The nanobody covers a mostly helical surface of a bacterial DUF4180 domain-containing protein, where acidic side chains sit among leucines, tyrosines and glycines. Glycine has no side chain, so a binder can approach the helix backbone closely there.

Target: MNIQTHLINNTKVAEVISDEMIIRTAEDGLGLLGDIYYQGFDNLIIYDRNITVDFFDLKNRIAGEILQKFSNYRVRLAIVGDFTNYSGKSIRDFIFESNKMGHINFVSSLSEALAKLSKR

Starting nanobody: EVQLLESGGGLVQPGGSLRLSCAASGFTFSSYNMSWVRQAPGKGPEWVSGIGWSTDNTYYADSVKGRFTISRDNSKNTLYLQMNSLRAEDTAVYYCARAFLPGPLDDNDYRGQGTLVTVSS

Predicted starting complex, target first:
Amino acid sequence: MNIQTHLINNTKVAEVISDEMIIRTAEDGLGLLGDIYYQGFDNLIIYDRNITVDFFDLKNRIAGEILQKFSNYRVRLAIVGDFTNYSGKSIRDFIFESNKMGHINFVSSLSEALAKLSKR
Amino acid sequence: EVQLLESGGGLVQPGGSLRLSCAASGFTFSSYNMSWVRQAPGKGPEWVSGIGWSTDNTYYADSVKGRFTISRDNSKNTLYLQMNSLRAEDTAVYYCARAFLPGPLDDNDYRGQGTLVTVSS
Repeated sequence: MNIQTHLINNTKVAEVISDEMIIRTAEDGLGLLGDIYYQGFDNLIIYDRNITVDFFDLKNRIAGEILQKFSNYRVRLAIVGDFTNYSGKSIRDFIFESNKMGHINFVSSLSEALAKLSKR
Repeated sequence: EVQLLESGGGLVQPGGSLRLSCAASGFTFSSYNMSWVRQAPGKGPEWVSGIGWSTDNTYYADSVKGRFTISRDNSKNTLYLQMNSLRAEDTAVYYCARAFLPGPLDDNDYRGQGTLVTVSS
């Protein structure tokens, strides 16, 4: 796993670069958050292919546990991927409300992620 | 069920070396940031060193930089601290700690029983 650093408008953004599953459990998400937080990152970009599909099944609490810690430590997140295929009302509402608030963002490209995270 | 078992402490002369080990069990070791914390007699806890979860990022208190080296072996669930050029001021009980942050401001959620290091001539 490699971290690529982006510095935009004095905003330090970490991009996770990997061909592997990085977030398999809530513990993995928390470990990653703590590691990048201490390196001085306020923002994280990760790709949906690096996150367990169970993250998107809201009843198993993986997303909730991870995102609460991101909020507590004021680290913004962008997940890059294709979210158009989620058909359940709960997951669609969650994605819509998250994007509206802008702390946790579901976006379709690296460029969109960088634009979202560099504005705050 | 979470267990952290420190070992490798002992009596050593100033300028000497020791290698501390910490065997971890009861949790997914590779998913956590880890630290060493020490407590000298009559003093409060002092963070010594930390190591990141996903990278080889290592961090050291100014008092030990250049003398101590933290490392981990995720295949063996083991954390290490190589201590060189030891000084009397390094005398303390050394604790292995499971951490959210690999740094001095972390609120450690678990640590072991400790291993005593005594540096004396």

All structures and changes in binding here are predictions, with nothing measured. Numbering runs sequentially along each chain, not by an antibody scheme. Edits are always to the binder, and each trial modifies the current lead, initially the starting nanobody.

## Trial 1: N33Y and L101V

With N33Y and L101V, the design underperforms the start badly in silico. Originally, N33 in CDR1 hydrogen-bonds to the backbone of target G31, and L101 in CDR3 rests against target G34 and Y37. The variant cannot be placed reliably. Tyrosine may crowd the helix, but either edit could be responsible.

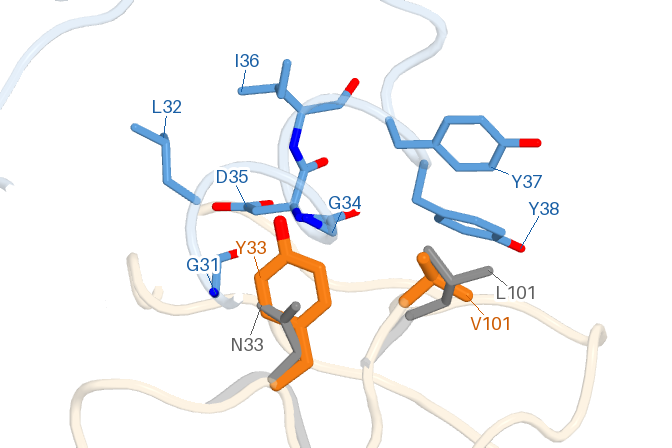
N33Y and L101V overlaid on the earlier pose near target G31, G34 and Y37, with old side chains gray, new ones orange and target residues blue. The close-ups each come from a single predicted structure, whose polar contacts are dashed; the text counts only contacts that most of the models share.

## Trial 2: W53P and S54F

The CDR2 pair W53P and S54F outperforms the start in silico and becomes the current lead. W53 lay against target G31 and L32, whereas P53 meets G31 and D35. F54 keeps serine's contact with target M1 and its backbone hydrogen bond to D35, while reaching I22, D28, G31 and L32. Binder T55 also gains hydrogen bonds to target D35 and Q39. The phenyl ring plausibly covers a hydrophobic patch, though the edits share the credit.

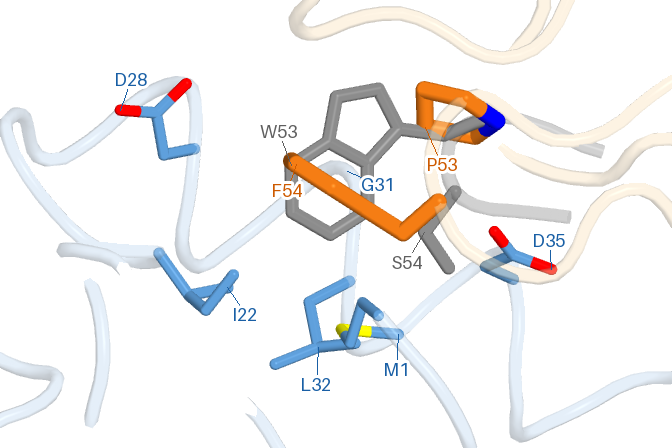
W53P and S54F with target M1, I22, D28, G31, L32 and D35.

## Trial 3: Y59W and P102R

Combining Y59W with P102R underperforms the current lead by a wide margin in silico. Y59 in CDR2 and P102 in CDR3 both lean on target Y38. Larger replacements may not fit around that ring, but there is no dependable pose to check.

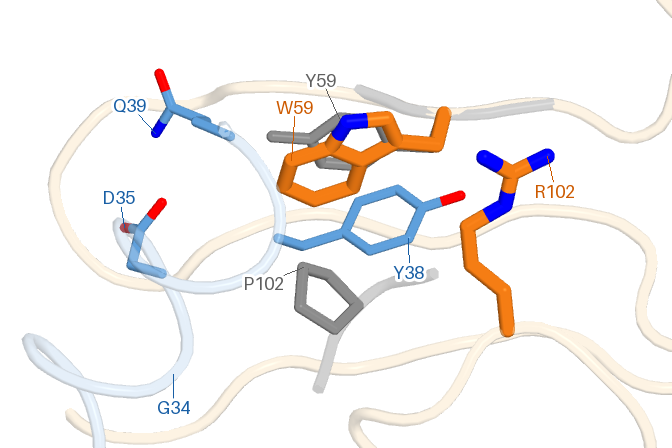
Y59W and P102R overlaid on the earlier pose near target Y38 and Q39.

## Trial 4: N33S

N33S underperforms in silico. The hydrogen bond to target G31 disappears, and serine only grazes G34, probably being too short to replace asparagine. Other contacts shift too: binder T55 and N57 lose their hydrogen bonds to target Q39, while binder Y59 gains one.

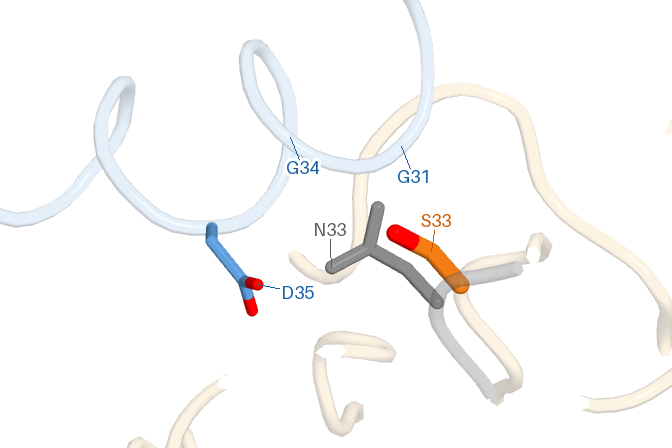
N33S beside target G31, G34 and D35.

## Trial 5: T28K and F54T

Together, T28K and F54T underperform heavily in silico. In the current lead, T28 in CDR1 hydrogen-bonds to target E27, and binder F54 spans the patch around target L32. Threonine would cover less of it, but the paired edits and uncertain pose leave the cause open.

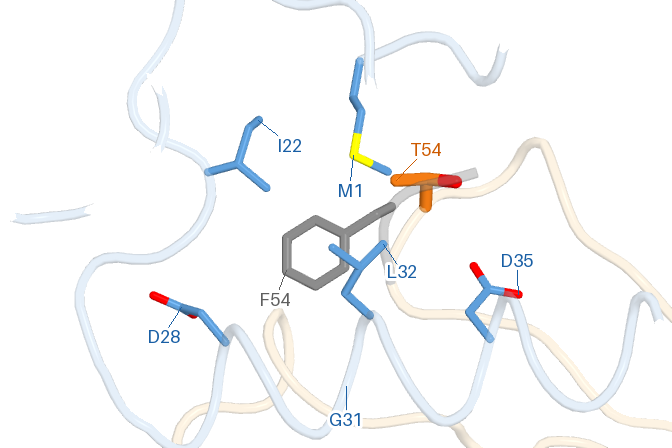
F54T with target M1, I22 and L32.

## Trial 6: Y32Q and P53E

Y32Q with P53E roughly matches the current lead in silico and is not kept. Y32 in CDR1 touches and hydrogen-bonds to target E27, whereas glutamine makes no lasting contact. E53 only brushes target D35, giving up proline's packing. The contacts do not explain why these losses cost so little.

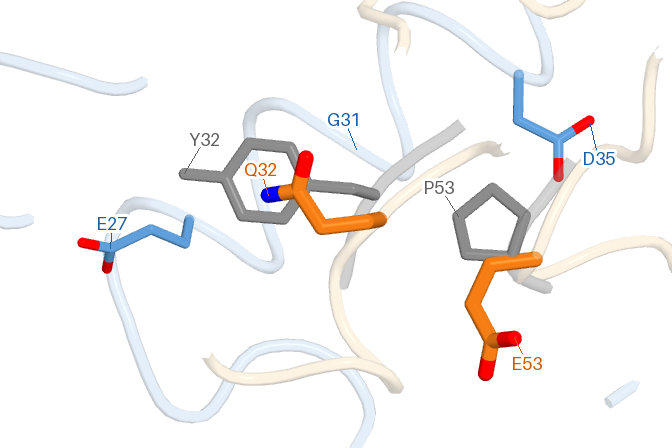
Y32Q and P53E with target E27, G31 and D35.

## Trial 7: P53H and F54L

In silico, P53H plus F54L underperforms the current lead. H53 touches target G31 and L32 instead of G31 and D35. L54 retains target M1 and L32 but loses I22, D28, G31 and the backbone bond to D35. Reduced coverage is a likely cause, although histidine may contribute.

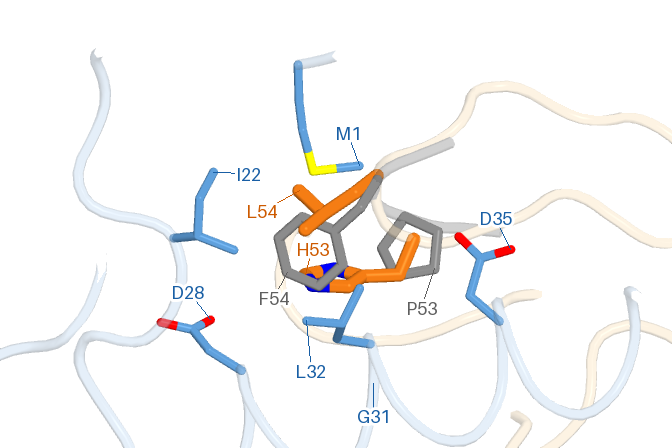
P53H and F54L with target M1, I22, G31 and L32.

## Trial 8: S31T and T55R

The variant carrying S31T and T55R greatly underperforms in silico. S31 in CDR1 normally hydrogen-bonds to target D28, and T55 in CDR2 to target D35 and Q39. Both edits add bulk at close polar contacts, but no trustworthy pose emerges to show what gives way.

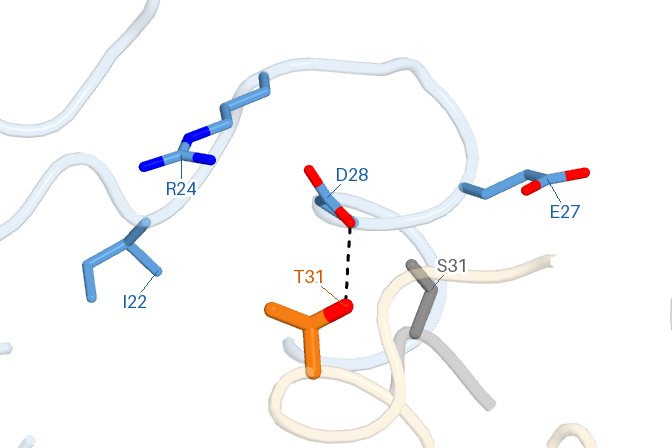
S31T near target E27 and D28.

## Trial 9: T55R

T55R alone also underperforms severely in silico. Arginine finds no stable contact, so threonine's bonds to target D35 and Q39 vanish. Binder F54 and N57 lose their hydrogen bonds too, although Y59 gains one to target D35. Fit apparently matters more here than opposite charge. This edit could account for the previous result, leaving S31T unresolved.

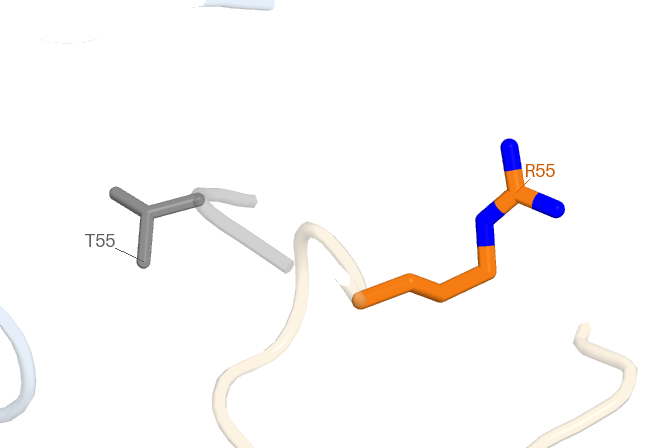
T55R with the old binder overlaid on the new pose, and no target residue close enough to draw.

## Trial 10: S31N and F54L

Pairing S31N with F54L underperforms sharply in silico. The edits replace the serine bonded to target D28 and the ring covering target M1, I22 and L32, and the variant's placement is uncertain. F54L was less damaging alongside P53H, which casts suspicion on S31N without isolating it.

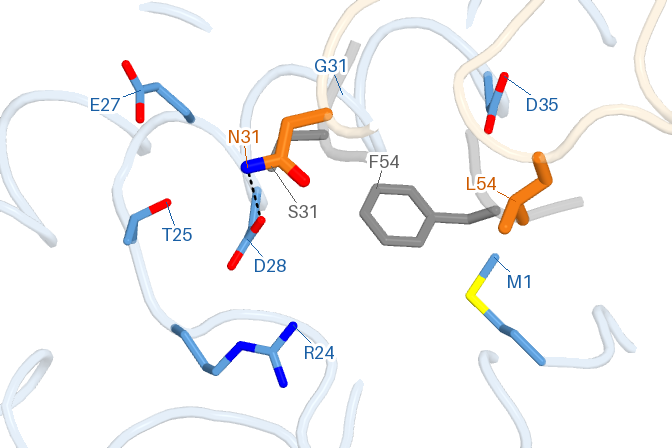
S31N and F54L with target M1, E27, D28 and G31.

## Trial 11: S31N

By itself, S31N underperforms the current lead by a long way in silico. Serine nestles against target E27 and D28, its hydroxyl well suited to bonding a carboxylate. Asparagine can also donate hydrogen bonds, yet yields no reliable pose, suggesting that size or geometry matters here.

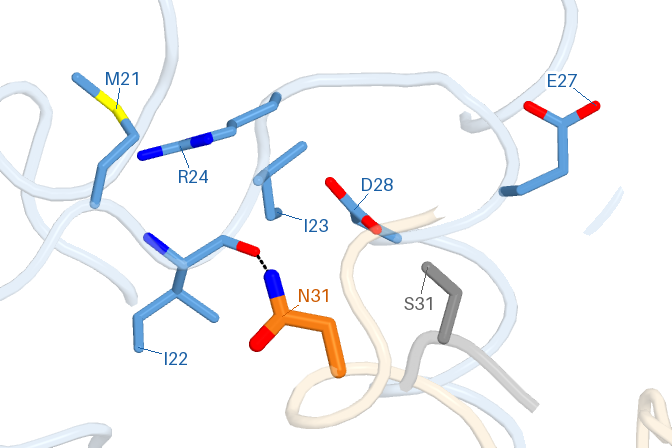
S31N near target R24, E27 and D28.

## Trial 12: Y32E and L101P

Y32E and L101P together underperform drastically in silico. The original residues contact target E27 and target G34 and Y37, respectively, and the variant has no convincing placement. Glutamate could repel E27, and proline could distort CDR3, but their effects cannot be separated.

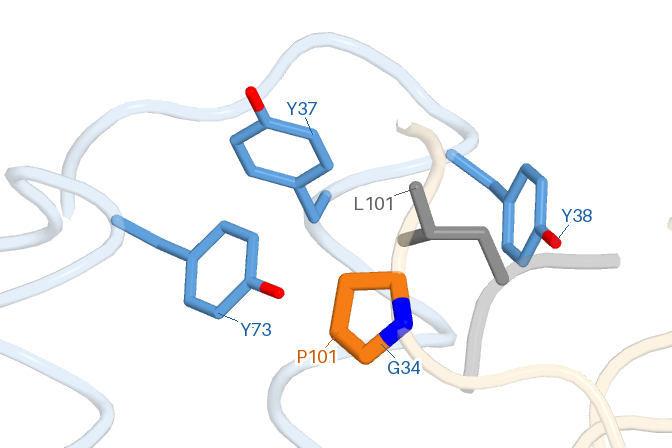
L101P with target G34, Y37, Y38 and Y73.

## Trial 13: F54I

F54I strongly underperforms in silico. Isoleucine keeps target M1, L32 and the backbone bond to D35, but no longer reaches I22, D28 or G31. This isolated edit suggests that hydrophobicity alone is insufficient, and that the patch suits the reach and flat face of a ring.

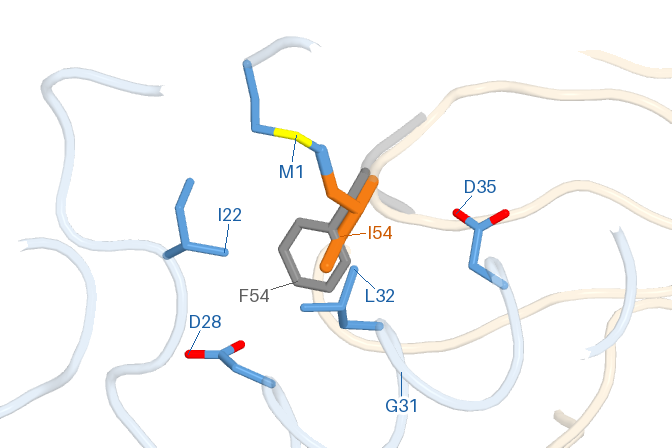
F54I with target M1, I22, D28, G31 and L32.

## Trial 14: G52Y

Introducing G52Y makes the design underperform by a large margin in silico. This CDR2 glycine sits just within reach of target D35. Tyrosine probably cannot fit so near the helix, though the variant's pose is too uncertain to confirm a clash.

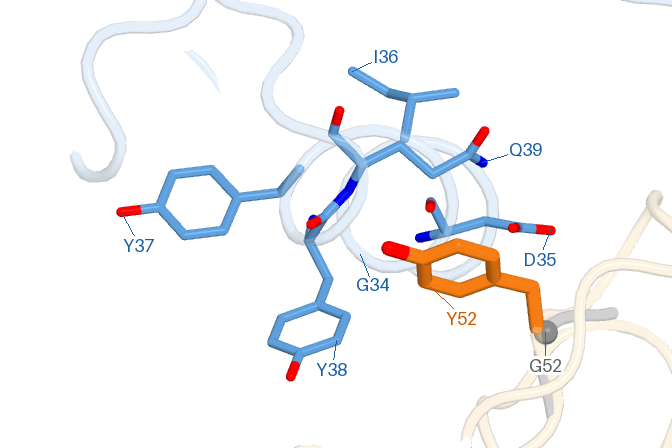
G52Y overlaid on the earlier pose near target G34, D35 and Y38.

## Trial 15: Y32N

Y32N underperforms the current lead in silico. Like tyrosine, asparagine touches and hydrogen-bonds to target E27, so the local contacts do not explain the decline. Elsewhere, binder P104 loses contact with target Y38, which may be incidental.

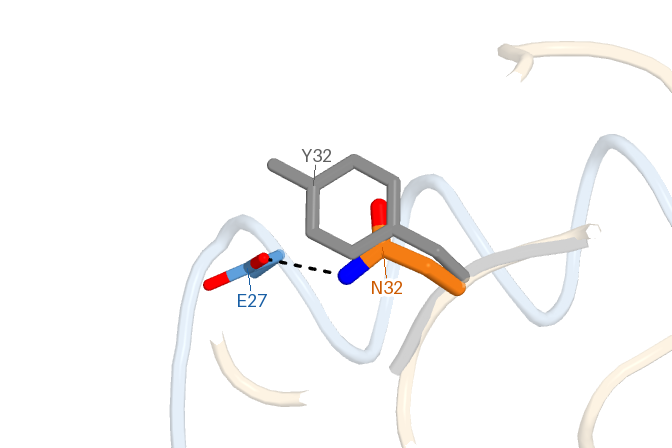
Y32N beside target E27.

## Trial 16: G52S

G52S outperforms the current lead in silico and is carried forward. Where glycine hardly met target D35, serine sits against it and forms a hydrogen bond. A small hydroxyl side chain seems to fit where tyrosine could not. The gain comes despite binder P104 losing contact with target Y38.

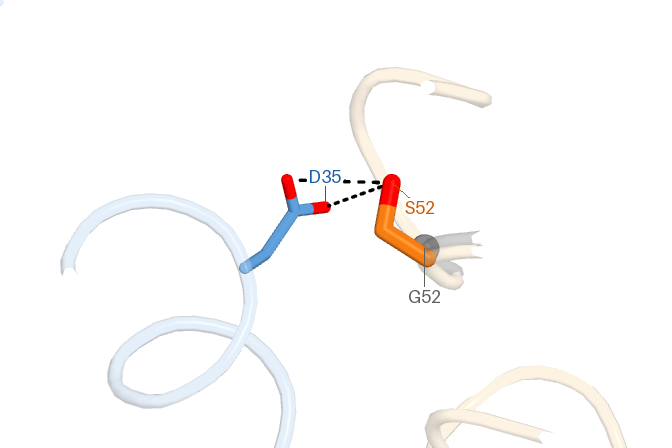
G52S beside target D35.

## Trial 17: P53T and D56G

Adding P53T and D56G outperforms the current lead in silico, and both are kept. T53 only skims target D35, where proline pressed against G31 and D35. Binder position 56 has no consistent contact before or after, while P104 regains target Y38. Direct contacts hardly explain the gain; the loop may relax, or benefit from losing a negative charge near an acidic surface.

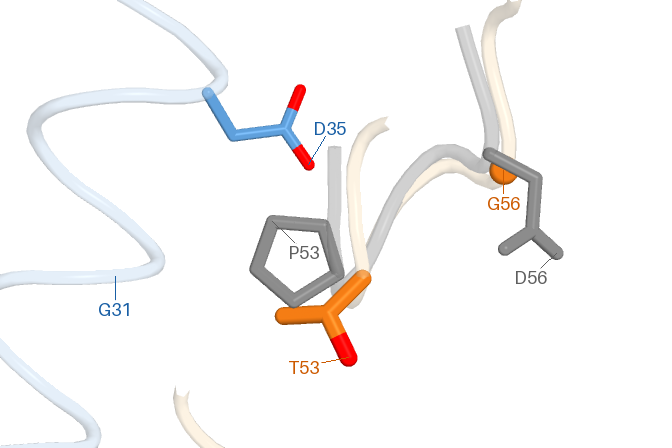
P53T and D56G with target G31 and D35.

## Trial 18: L101M and G103E

The CDR3 edits L101M and G103E underperform badly in silico. L101 lies against target G34, Y37 and Y38, and binder G103 lightly touches Y38. The variant cannot be positioned with confidence. Losing leucine's branched shape or putting a charged side chain at the glycine could each upset the loop.

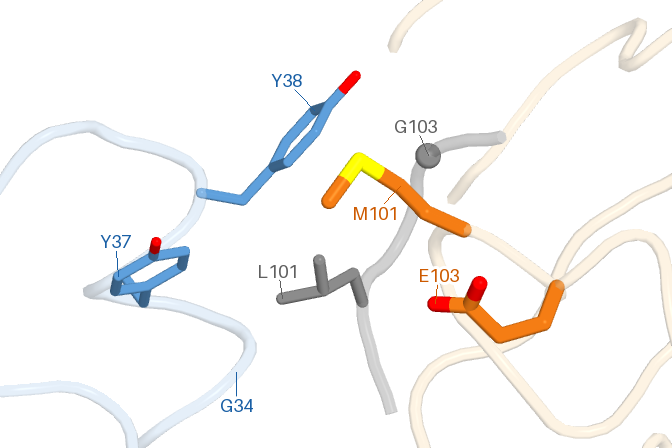
L101M and G103E overlaid on the earlier pose near target G34, Y37 and Y38.

## What the predictions favor

The best design overall comes from trial 17. It carries G52S, W53T, S54F and D56G relative to the start, which it far outperforms in silico, and its interface is confidently predicted.

Final nanobody: EVQLLESGGGLVQPGGSLRLSCAASGFTFSSYNMSWVRQAPGKGPEWVSGISTFTGNTYYADSVKGRFTISRDNSKNTLYLQMNSLRAEDTAVYYCARAFLPGPLDDNDYRGQGTLVTVSS

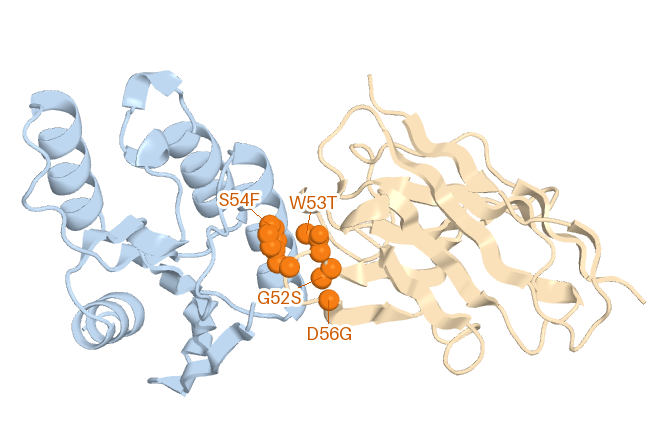
The final complex, with the target pale blue, the binder pale orange and side chains that differ from the start as orange spheres.

The predictions favor an aromatic ring at binder position 54, covering target M1, I22, D28, G31 and L32. Around it they favor compact hydrogen-bonding residues: binder S31 for target D28, N33 for the target G31 backbone, S52 and T55 for target D35, and T55 and N57 for target Q39. Binder position 53 appears more permissive, and tyrosine remains a reasonable choice at 32, although the evidence there is mixed.

Further along the helix, the modelled interface uses hydrophobic packing. Binder F100 covers target L30, L33, G34 and Y73, while binder Y59, L101, P102 and P104 surround target Y38. None of these is edited alone, so their individual preferences are less certain.

The predictions argue against long or bulky side chains at binder positions 31, 52 and 55, shortening N33, and replacing F54 with an aliphatic residue. On this acidic surface, they favor short, well-placed hydrogen-bond donors over simply adding positive charge.